Target, a TonB C-terminal domain-containing protein from Bacteroidales: MKRTLVTLLLLIATVALYAADKPSFPGGDQALNKYLAENLHYPKQAQDNGIEGNVPIQFIVKADGTISSIKVTRMIDPDLEAEAIRLVREMPKWIPADNNGAPVDATANVVISFRLPE

Starting design, a 70-residue minibinder: PPRFSEAQLKDLERLNRQFGRENRGKGLLLKERMARLNAYLAEKDPEVAAIAAHYTPDELHQIIVDYGQQ

This is the structural model for those sequences.
Amino acid sequence: MKRTLVTLLLLIATVALYAADKPSFPGGDQALNKYLAENLHYPKQAQDNGIEGNVPIQFIVKADGTISSIKVTRMIDPDLEAEAIRLVREMPKWIPADNNGAPVDATANVVISFRLPE
Amino acid sequence: PPRFSEAQLKDLERLNRQFGRENRGKGLLLKERMARLNAYLAEKDPEVAAIAAHYTPDELHQIIVDYGQQ
């Protein structure tokens, strides 16, 4: 009785602490990495000039899962930035953040890496 | 606030890319980036700069992002 009640209370408390989580890409980080690997188009001028970098993108995942307010948070390179914005804009709907069972608008952050072979 | 014409949006995007190439890799945060872009615009195209001055850094960035994805 006491151990069963304590276990149930811990489960309830754990669920409550998990509320209002971050938005997530459908299928999680593995699926996000696969999407980026399969859909990244290295910009030709950046490729020709050997330009690499990490592009930090911030955006809002709305309660309906749509993406808005895409922002490049650090200045890297205009061609890499344009491709990173395209990749984010073309993503499927995200799983929105949840607040006590209700979806809410929340910020997401993704860093898109541009690396040339060899 | 005044709006950019289509020709002015095209020039804004072109100048933003040129500014970006001249300053690539500096890692500027958005507020400083847009402040320097505004100065660059004032030098290169004062008419575009006059319109841009009516927008916050976030607003101007969003105008550029939205236009560049059309």
């Amino acid at each position: 009785m006491k151990r069963t009640l304590v276990t149930l209370l811990l489960l309830i408390a754990t669920v409550a602490l998990y509320a209002a989580d971050k938005p997530s890409f459908p299928g999680g980080d593995q699926a996000l990495n696969k999407y980026l690997a399969e859909n990244l188009h290295y910009p030709k001028q950046a490729q020709d000039n050997g330009i690499e970098g990490n592009v930090p993108i911030q955006f809002i995942v709305k309660a309906d899962g749509t993406i808005s307010s895409i922002k490049v948070t650090r200045m890297i390179d205009p061609d890499l930035e344009a491709e990173a914005i395209r990749l984010v804009r073309e993503m499927p709907k995200w799983i929105p953040a949840d607040n006590n069972g209700a979806p809410v608008d929340a910020t997401a952050n993704v860093v898109i890496s541009f690396r040339l072979p060899e | 606030p005044p709006r950019f014409s289509e020709a002015q949006l095209k020039d804004l995007e072109r100048l933003n890319r040129q500014f970006g190439r001249e300053n690539r890799g500096k890692g500027l945060l958005l507020k400083e980036r847009m402040a320097r872009l505004n100065a660059y615009l004032a030098e290169k195209d004062p008419e575009v700069a006059a319109i841009a001055a009516h927008y916050t850094p976030d607003e101007l960035h969003q105008i550029i992002v939205d236009y560049g994805q059309q």

The site on the target combines a loop stretch, K71 to D77, with a helical surface bearing P78, E81, I85, R86 and R89. The binder meets it with helices 1, 2 and 4, while the loop after helix 1 forms backbone hydrogen bonds with the target's loop. All structures and outcomes here come from computed predictions, and none is measured.

## Round 1

Q: What does R33M, in binder helix 2, do to the starting design?

A: Predicted affinity is lower. The arginine rests against target M75 and forms a salt bridge with target E81. Methionine keeps the packing but has no charge, so losing the bridge is the likely cost.

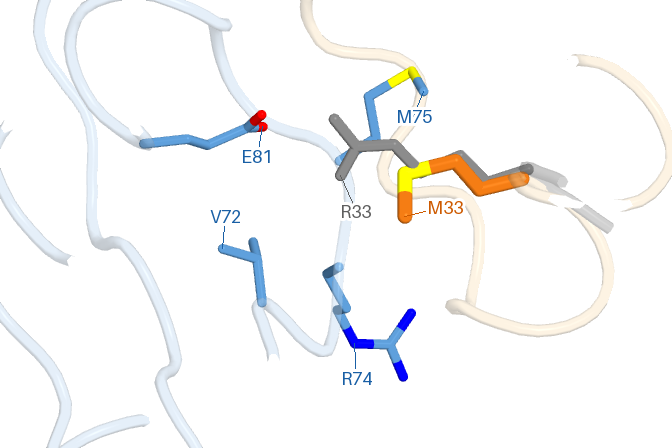
R33M beside target M75 and E81, with the old side chain gray, the new one orange and target residues blue. Throughout, dashed lines are the polar contacts of just the one model drawn; only those that persist from model to model count as bonds in the text.

## Round 2

Q: How does the starting design respond to N16Y in helix 1?

A: The modelled interface deteriorates. The asparagine has no lasting contact, whereas tyrosine reaches target M75 and hydrogen-bonds to target E81. However, binder R33 trades its E81 salt bridge for a bond to the target V72 backbone, and binder N23 and L28 stop packing against M75. These losses may outweigh the gains.

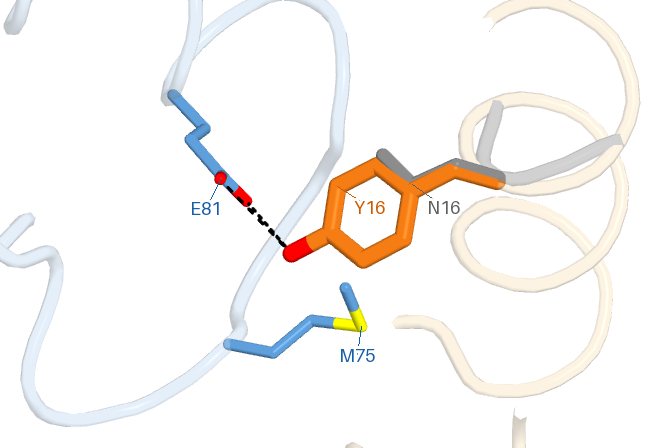
N16Y with target M75 and E81.

## Round 3

Q: What if N16Y comes together with L30F in helix 2?

A: Predicted affinity is higher, and both mutations are carried forward. Binder L30 touches target K71; the larger phenylalanine also lies against target T73 and pairs with it backbone to backbone. Binder Y16 only grazes target E81 here, while binder F19 and H61 loosen from target M75 and V72, respectively. Since N16Y alone is unfavorable, L30F appears to make the difference, by itself or in combination.

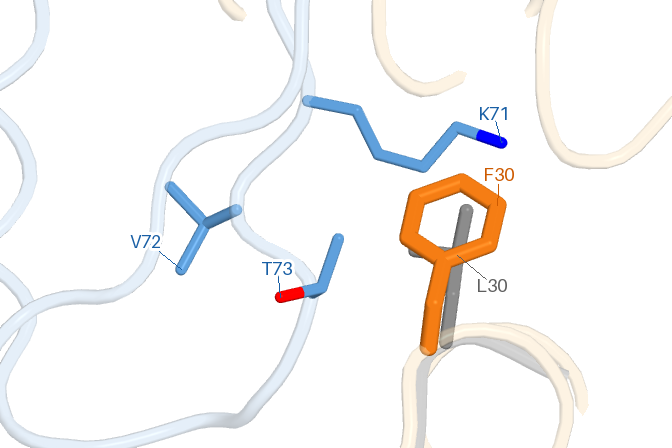
L30F beside target K71, V72 and T73.

## Round 4

Q: Building on this new best design so far, what comes of L29E in the binder's loop?

A: The modelled interface deteriorates. Leucine lies along target R74, whose long side chain offers nonpolar surface as well as charge. Glutamate forms no salt bridge with it and merely brushes target T73, suggesting that packing matters more here than opposite charge.

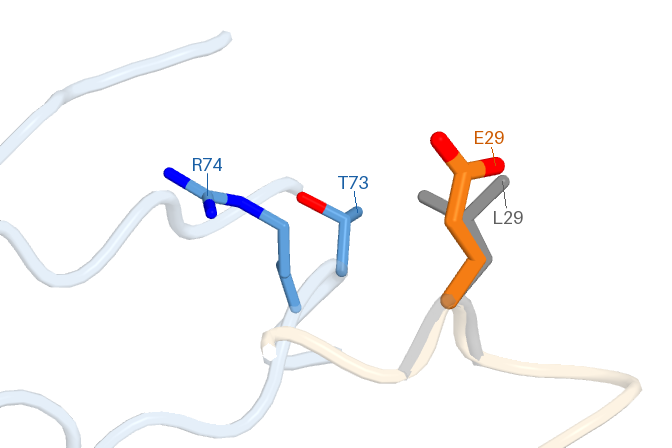
L29E with target T73 and R74.

## Round 5

Q: How does G27E, in the same loop, fare?

A: Predicted affinity is much lower. The glycine's backbone hydrogen-bonds to target R74 and M75. With glutamate those bonds vanish, as does the backbone bond from binder L28 to M75. Glycine can adopt backbone angles that strain other residues, and the loop may depend on that freedom.

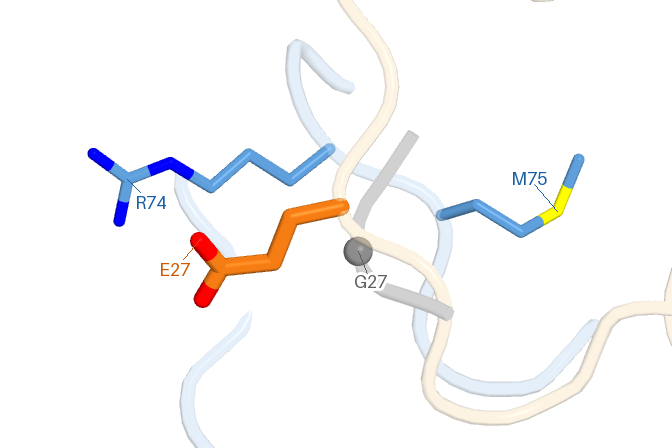
G27E next to target R74 and M75.

## Round 6

Q: What follows when G20A adds a methyl group to helix 1?

A: The modelled interface deteriorates sharply. Glycine skims target M75 and P78, and alanine makes fuller contact with them. Yet binder N23 and L28 lose their packing with M75, and binder R24 with target D77. Even a methyl may be enough to wedge close surfaces apart.

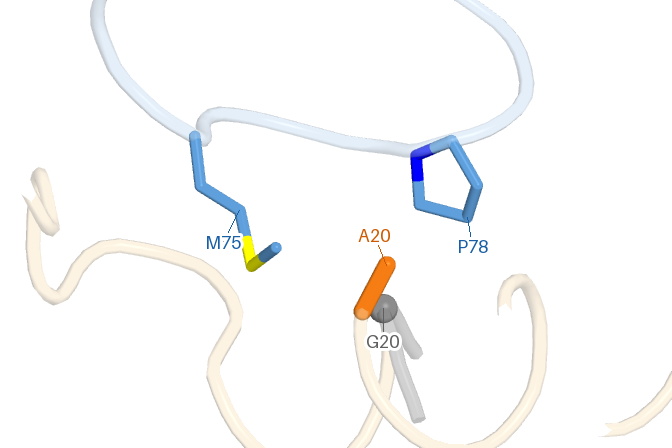
G20A with target M75 and P78.

## Round 7

Q: What is the effect of Y16F with F19M, both in helix 1?

A: Predicted affinity is far lower. Beforehand, binder Y16 lightly touches target E81, and binder F19 target M75. With the tyrosine's hydroxyl and the ring at 19 removed, the binder cannot be placed reliably, and neither mutation can be singled out.

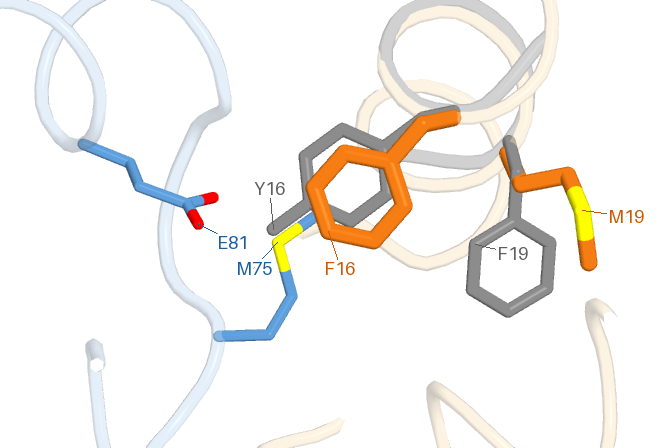
Y16F and F19M with target M75 and E81.

## Round 8

Q: Serine is smaller than glutamate, so how does the loop respond to G27S?

A: The modelled interface deteriorates greatly, leaving no dependable pose in which to check the backbone bonds to target R74 and M75. Together with G27E, this suggests that the position needs glycine itself.

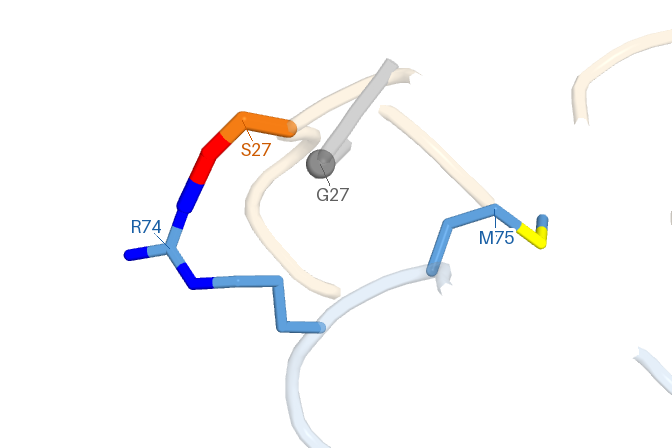
G27S with target R74 and M75.

## Round 9

Q: What happens with R21M in helix 1 plus L28Q in the loop?

A: The pair gives much lower predicted affinity. Binder R21 originally leans on target P78, while binder L28 both packs against target M75 and bonds to its backbone. The variant removes a charge and makes a nonpolar side chain polar, but its placement is uncertain and the two effects cannot be separated.

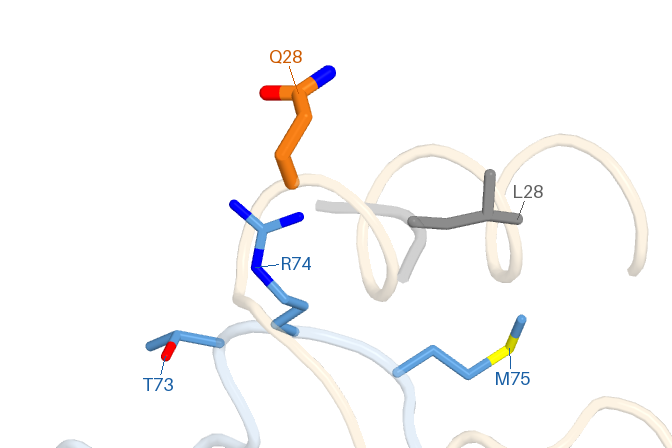
L28Q, laid onto the earlier design's pose, with target T73, R74 and M75.

## Round 10

Q: What comes of the conservative mutation D58E in helix 4?

A: Predicted affinity is lower. Aspartate and the longer glutamate each form a salt bridge with target K71, so the contacts do not explain the difference.

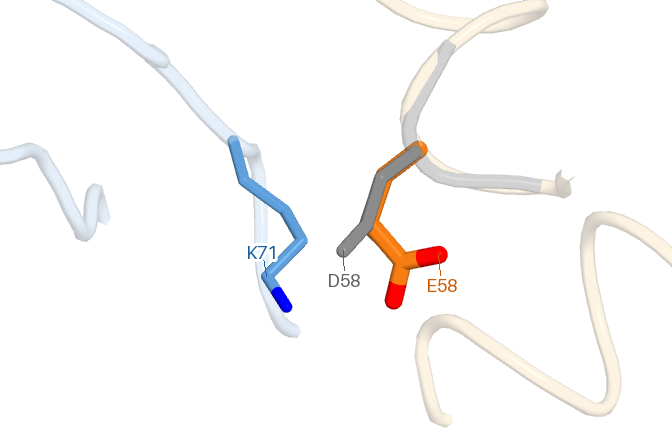
D58E beside target K71.

## Round 11

Q: What does R21H do in helix 1?

A: The modelled interface deteriorates markedly. Histidine still meets target P78, but binder R17 loses P78 and binder N23 loses target M75, despite some gains elsewhere. Arginine's reach and positive charge may suit the neighborhood of target D77 and D79, although R21 shows no salt bridge to either.

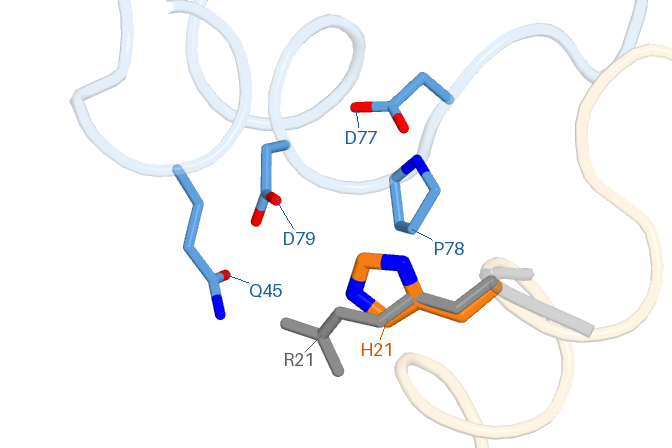
R21H with target Q45, D77, P78 and D79.

## Round 12

Q: Back in the loop, how does L29D compare with the best design so far?

A: Its predicted affinity is lower. Aspartate only grazes target T73 and R74, giving up leucine's packing against the arginine. Binder Y16 gains a hydrogen bond to target E81, but that apparently does not compensate.

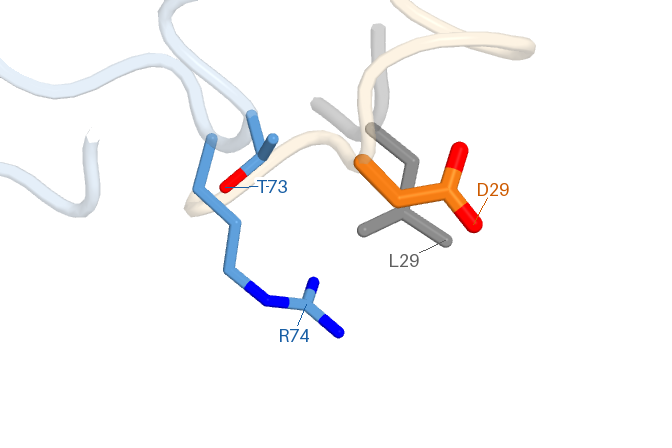
L29D next to target T73 and R74.

## Round 13

Q: What about a nonpolar side chain in helix 1, with R21L?

A: Predicted affinity is much lower. Leucine keeps the contact with target P78, but binder R24 no longer packs against target D77, nor binder N23 and L28 against target M75. As with histidine, touching P78 seems to be only part of what this position supplies.

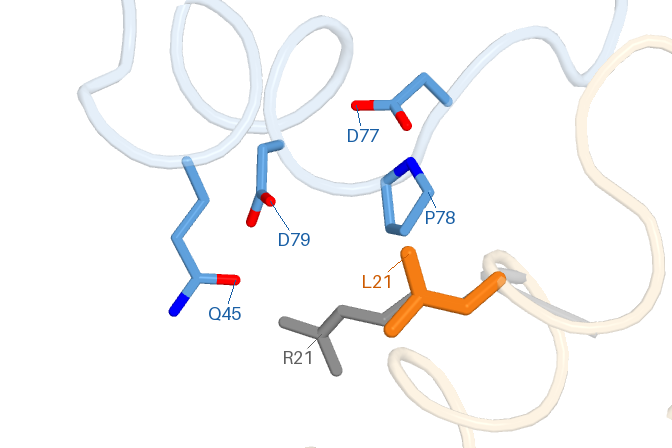
R21L with target Q45, D77, P78 and D79.

## Round 14

Q: What happens when L29G puts glycine into the loop?

A: The modelled interface deteriorates severely. Glycine hardly reaches target T73 and R74, and binder N23 and L28 lose their packing with target M75. The drop exceeds that of either acidic replacement, perhaps because glycine adds flexibility on top of losing the leucine contact.

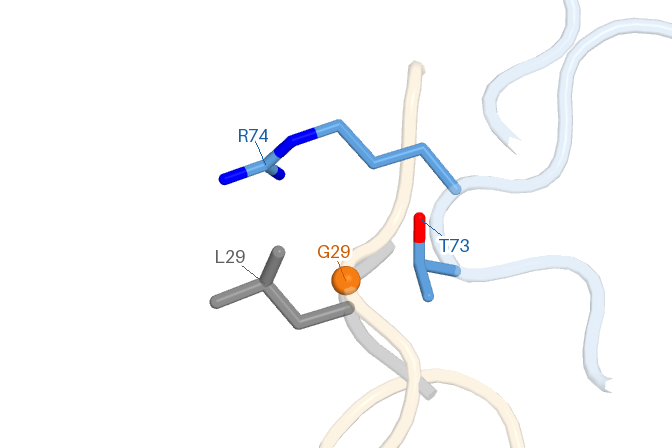
L29G beside target T73 and R74.

## Round 15

Q: How does G68Q, near the end of helix 4, turn out?

A: The modelled interface improves, and G68Q joins N16Y and L30F in the best design so far. This glycine has no stable partner, whereas glutamine reaches target A82; binder F19 also regains target M75. The added contact probably helps, as may glutamine's greater preference for a helix.

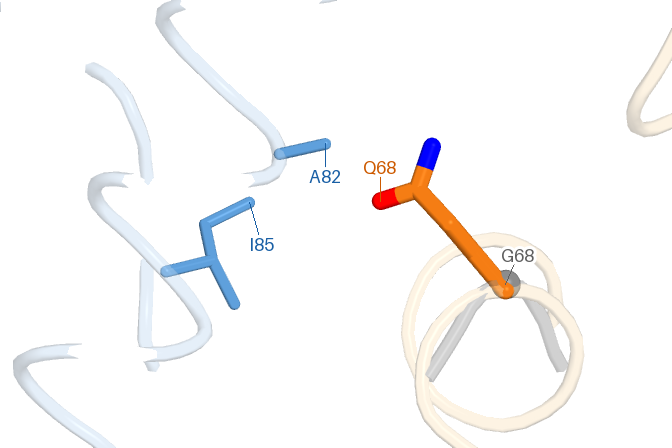
G68Q with target A82 and I85.

## Round 16

Q: What does H61Y, also in helix 4, bring?

A: Predicted affinity is higher, so this mutation is kept too. The histidine only brushes target I70, K71 and V72. Tyrosine settles against target K71 and E81, hydrogen-bonding to E81 and the V72 backbone, and binder Y16 now engages target M75 and E81. A longer aromatic side chain with a polar tip seems to suit this spot, even though binder F19, N23 and R24 give up some packing.

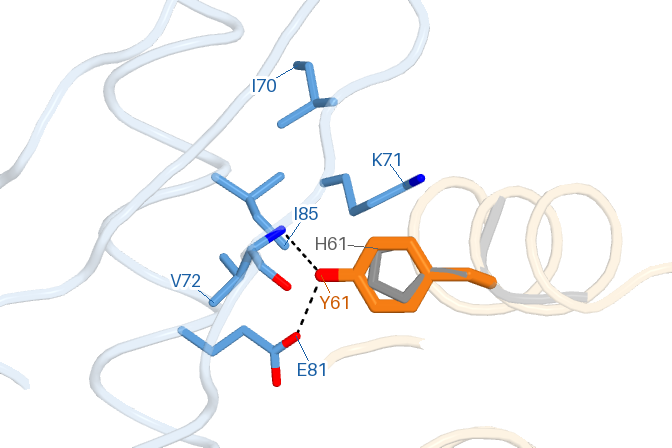
H61Y among target I70, K71, V72, E81 and I85.

## Round 17

Q: With those mutations in place, what is the result of R21I in helix 1?

A: Predicted affinity is far lower. No trustworthy pose emerges, so the fate of the contact with target P78 is unknown. Isoleucine, like the other replacements at 21, lacks arginine's length and steady positive charge, which may be the shared problem.

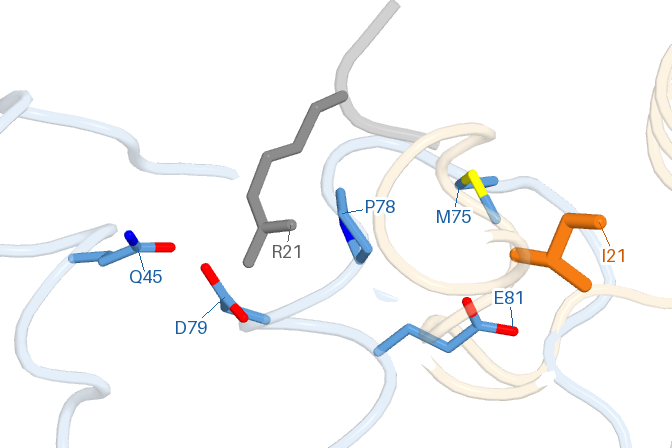
R21I, laid onto the earlier design's pose, with target M75, P78 and D79.

## Round 18

Q: F30Y adds a hydroxyl in helix 2; what follows?

A: The modelled interface deteriorates steeply. Phenylalanine sits against target K71 and shares a backbone bond with target T73. The hydroxyl might lack room or a partner, but the variant's position is too uncertain to tell.

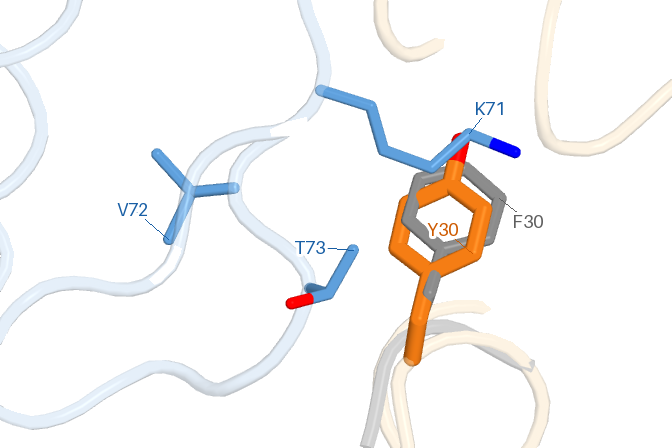
F30Y, laid onto the earlier design's pose, with target K71, V72 and T73.

## Round 19

Q: How do Y16R in helix 1 and F30W in helix 2 fare together?

A: Predicted affinity is much lower, with no reliable placement of the binder. Arginine replaces a ring that engages target M75 and E81, and tryptophan adds bulk where phenylalanine meets target K71 and T73. Either mutation, or both, could be responsible.

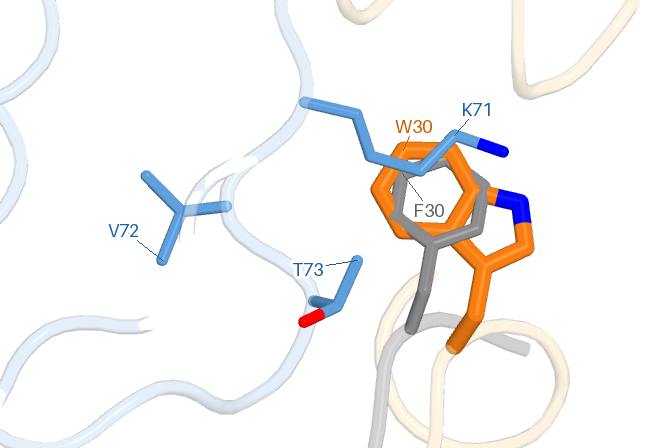
F30W with target K71, V72 and T73.

## The resulting design

The best design overall carries N16Y, L30F, H61Y and G68Q. Its predicted affinity is much higher than that of the start, and its interface is modelled with confidence.

Its sequence: PPRFSEAQLKDLERLYRQFGRENRGKGLLFKERMARLNAYLAEKDPEVAAIAAHYTPDELYQIIVDYQQQ

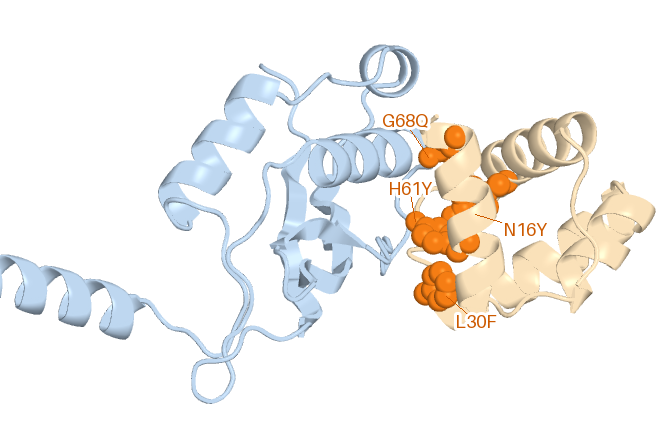
The whole final complex, with the target pale blue, the binder pale orange and the side chains that differ from the start as orange spheres.

The predictions favor a binder whose backbone, at G25, G27, L28 and F30, pairs with the target loop from T73 to I76. Around that pairing they prefer glycine at binder positions 20 and 27, leucine at 29 along target R74, phenylalanine at 30 against target K71, and arginine at 21 over target P78.

Target E81 is a hub in the model, taking a salt bridge from binder R33 and hydrogen bonds from binder Y61 and Y16, although tyrosine at 16 is unfavorable when introduced alone. Glutamine at binder position 68 adds to the contact that V65 and Q69 make with the target helix. Binder R24, D58 and D66 supply opposite charges for target D77, K71 and R89.

The predictions argue against adding side chains at binder positions 20 or 27, replacing the arginines at 21 or 33, putting an acid or glycine at 29, giving the ring at 30 a hydroxyl, or lengthening the aspartate at 58.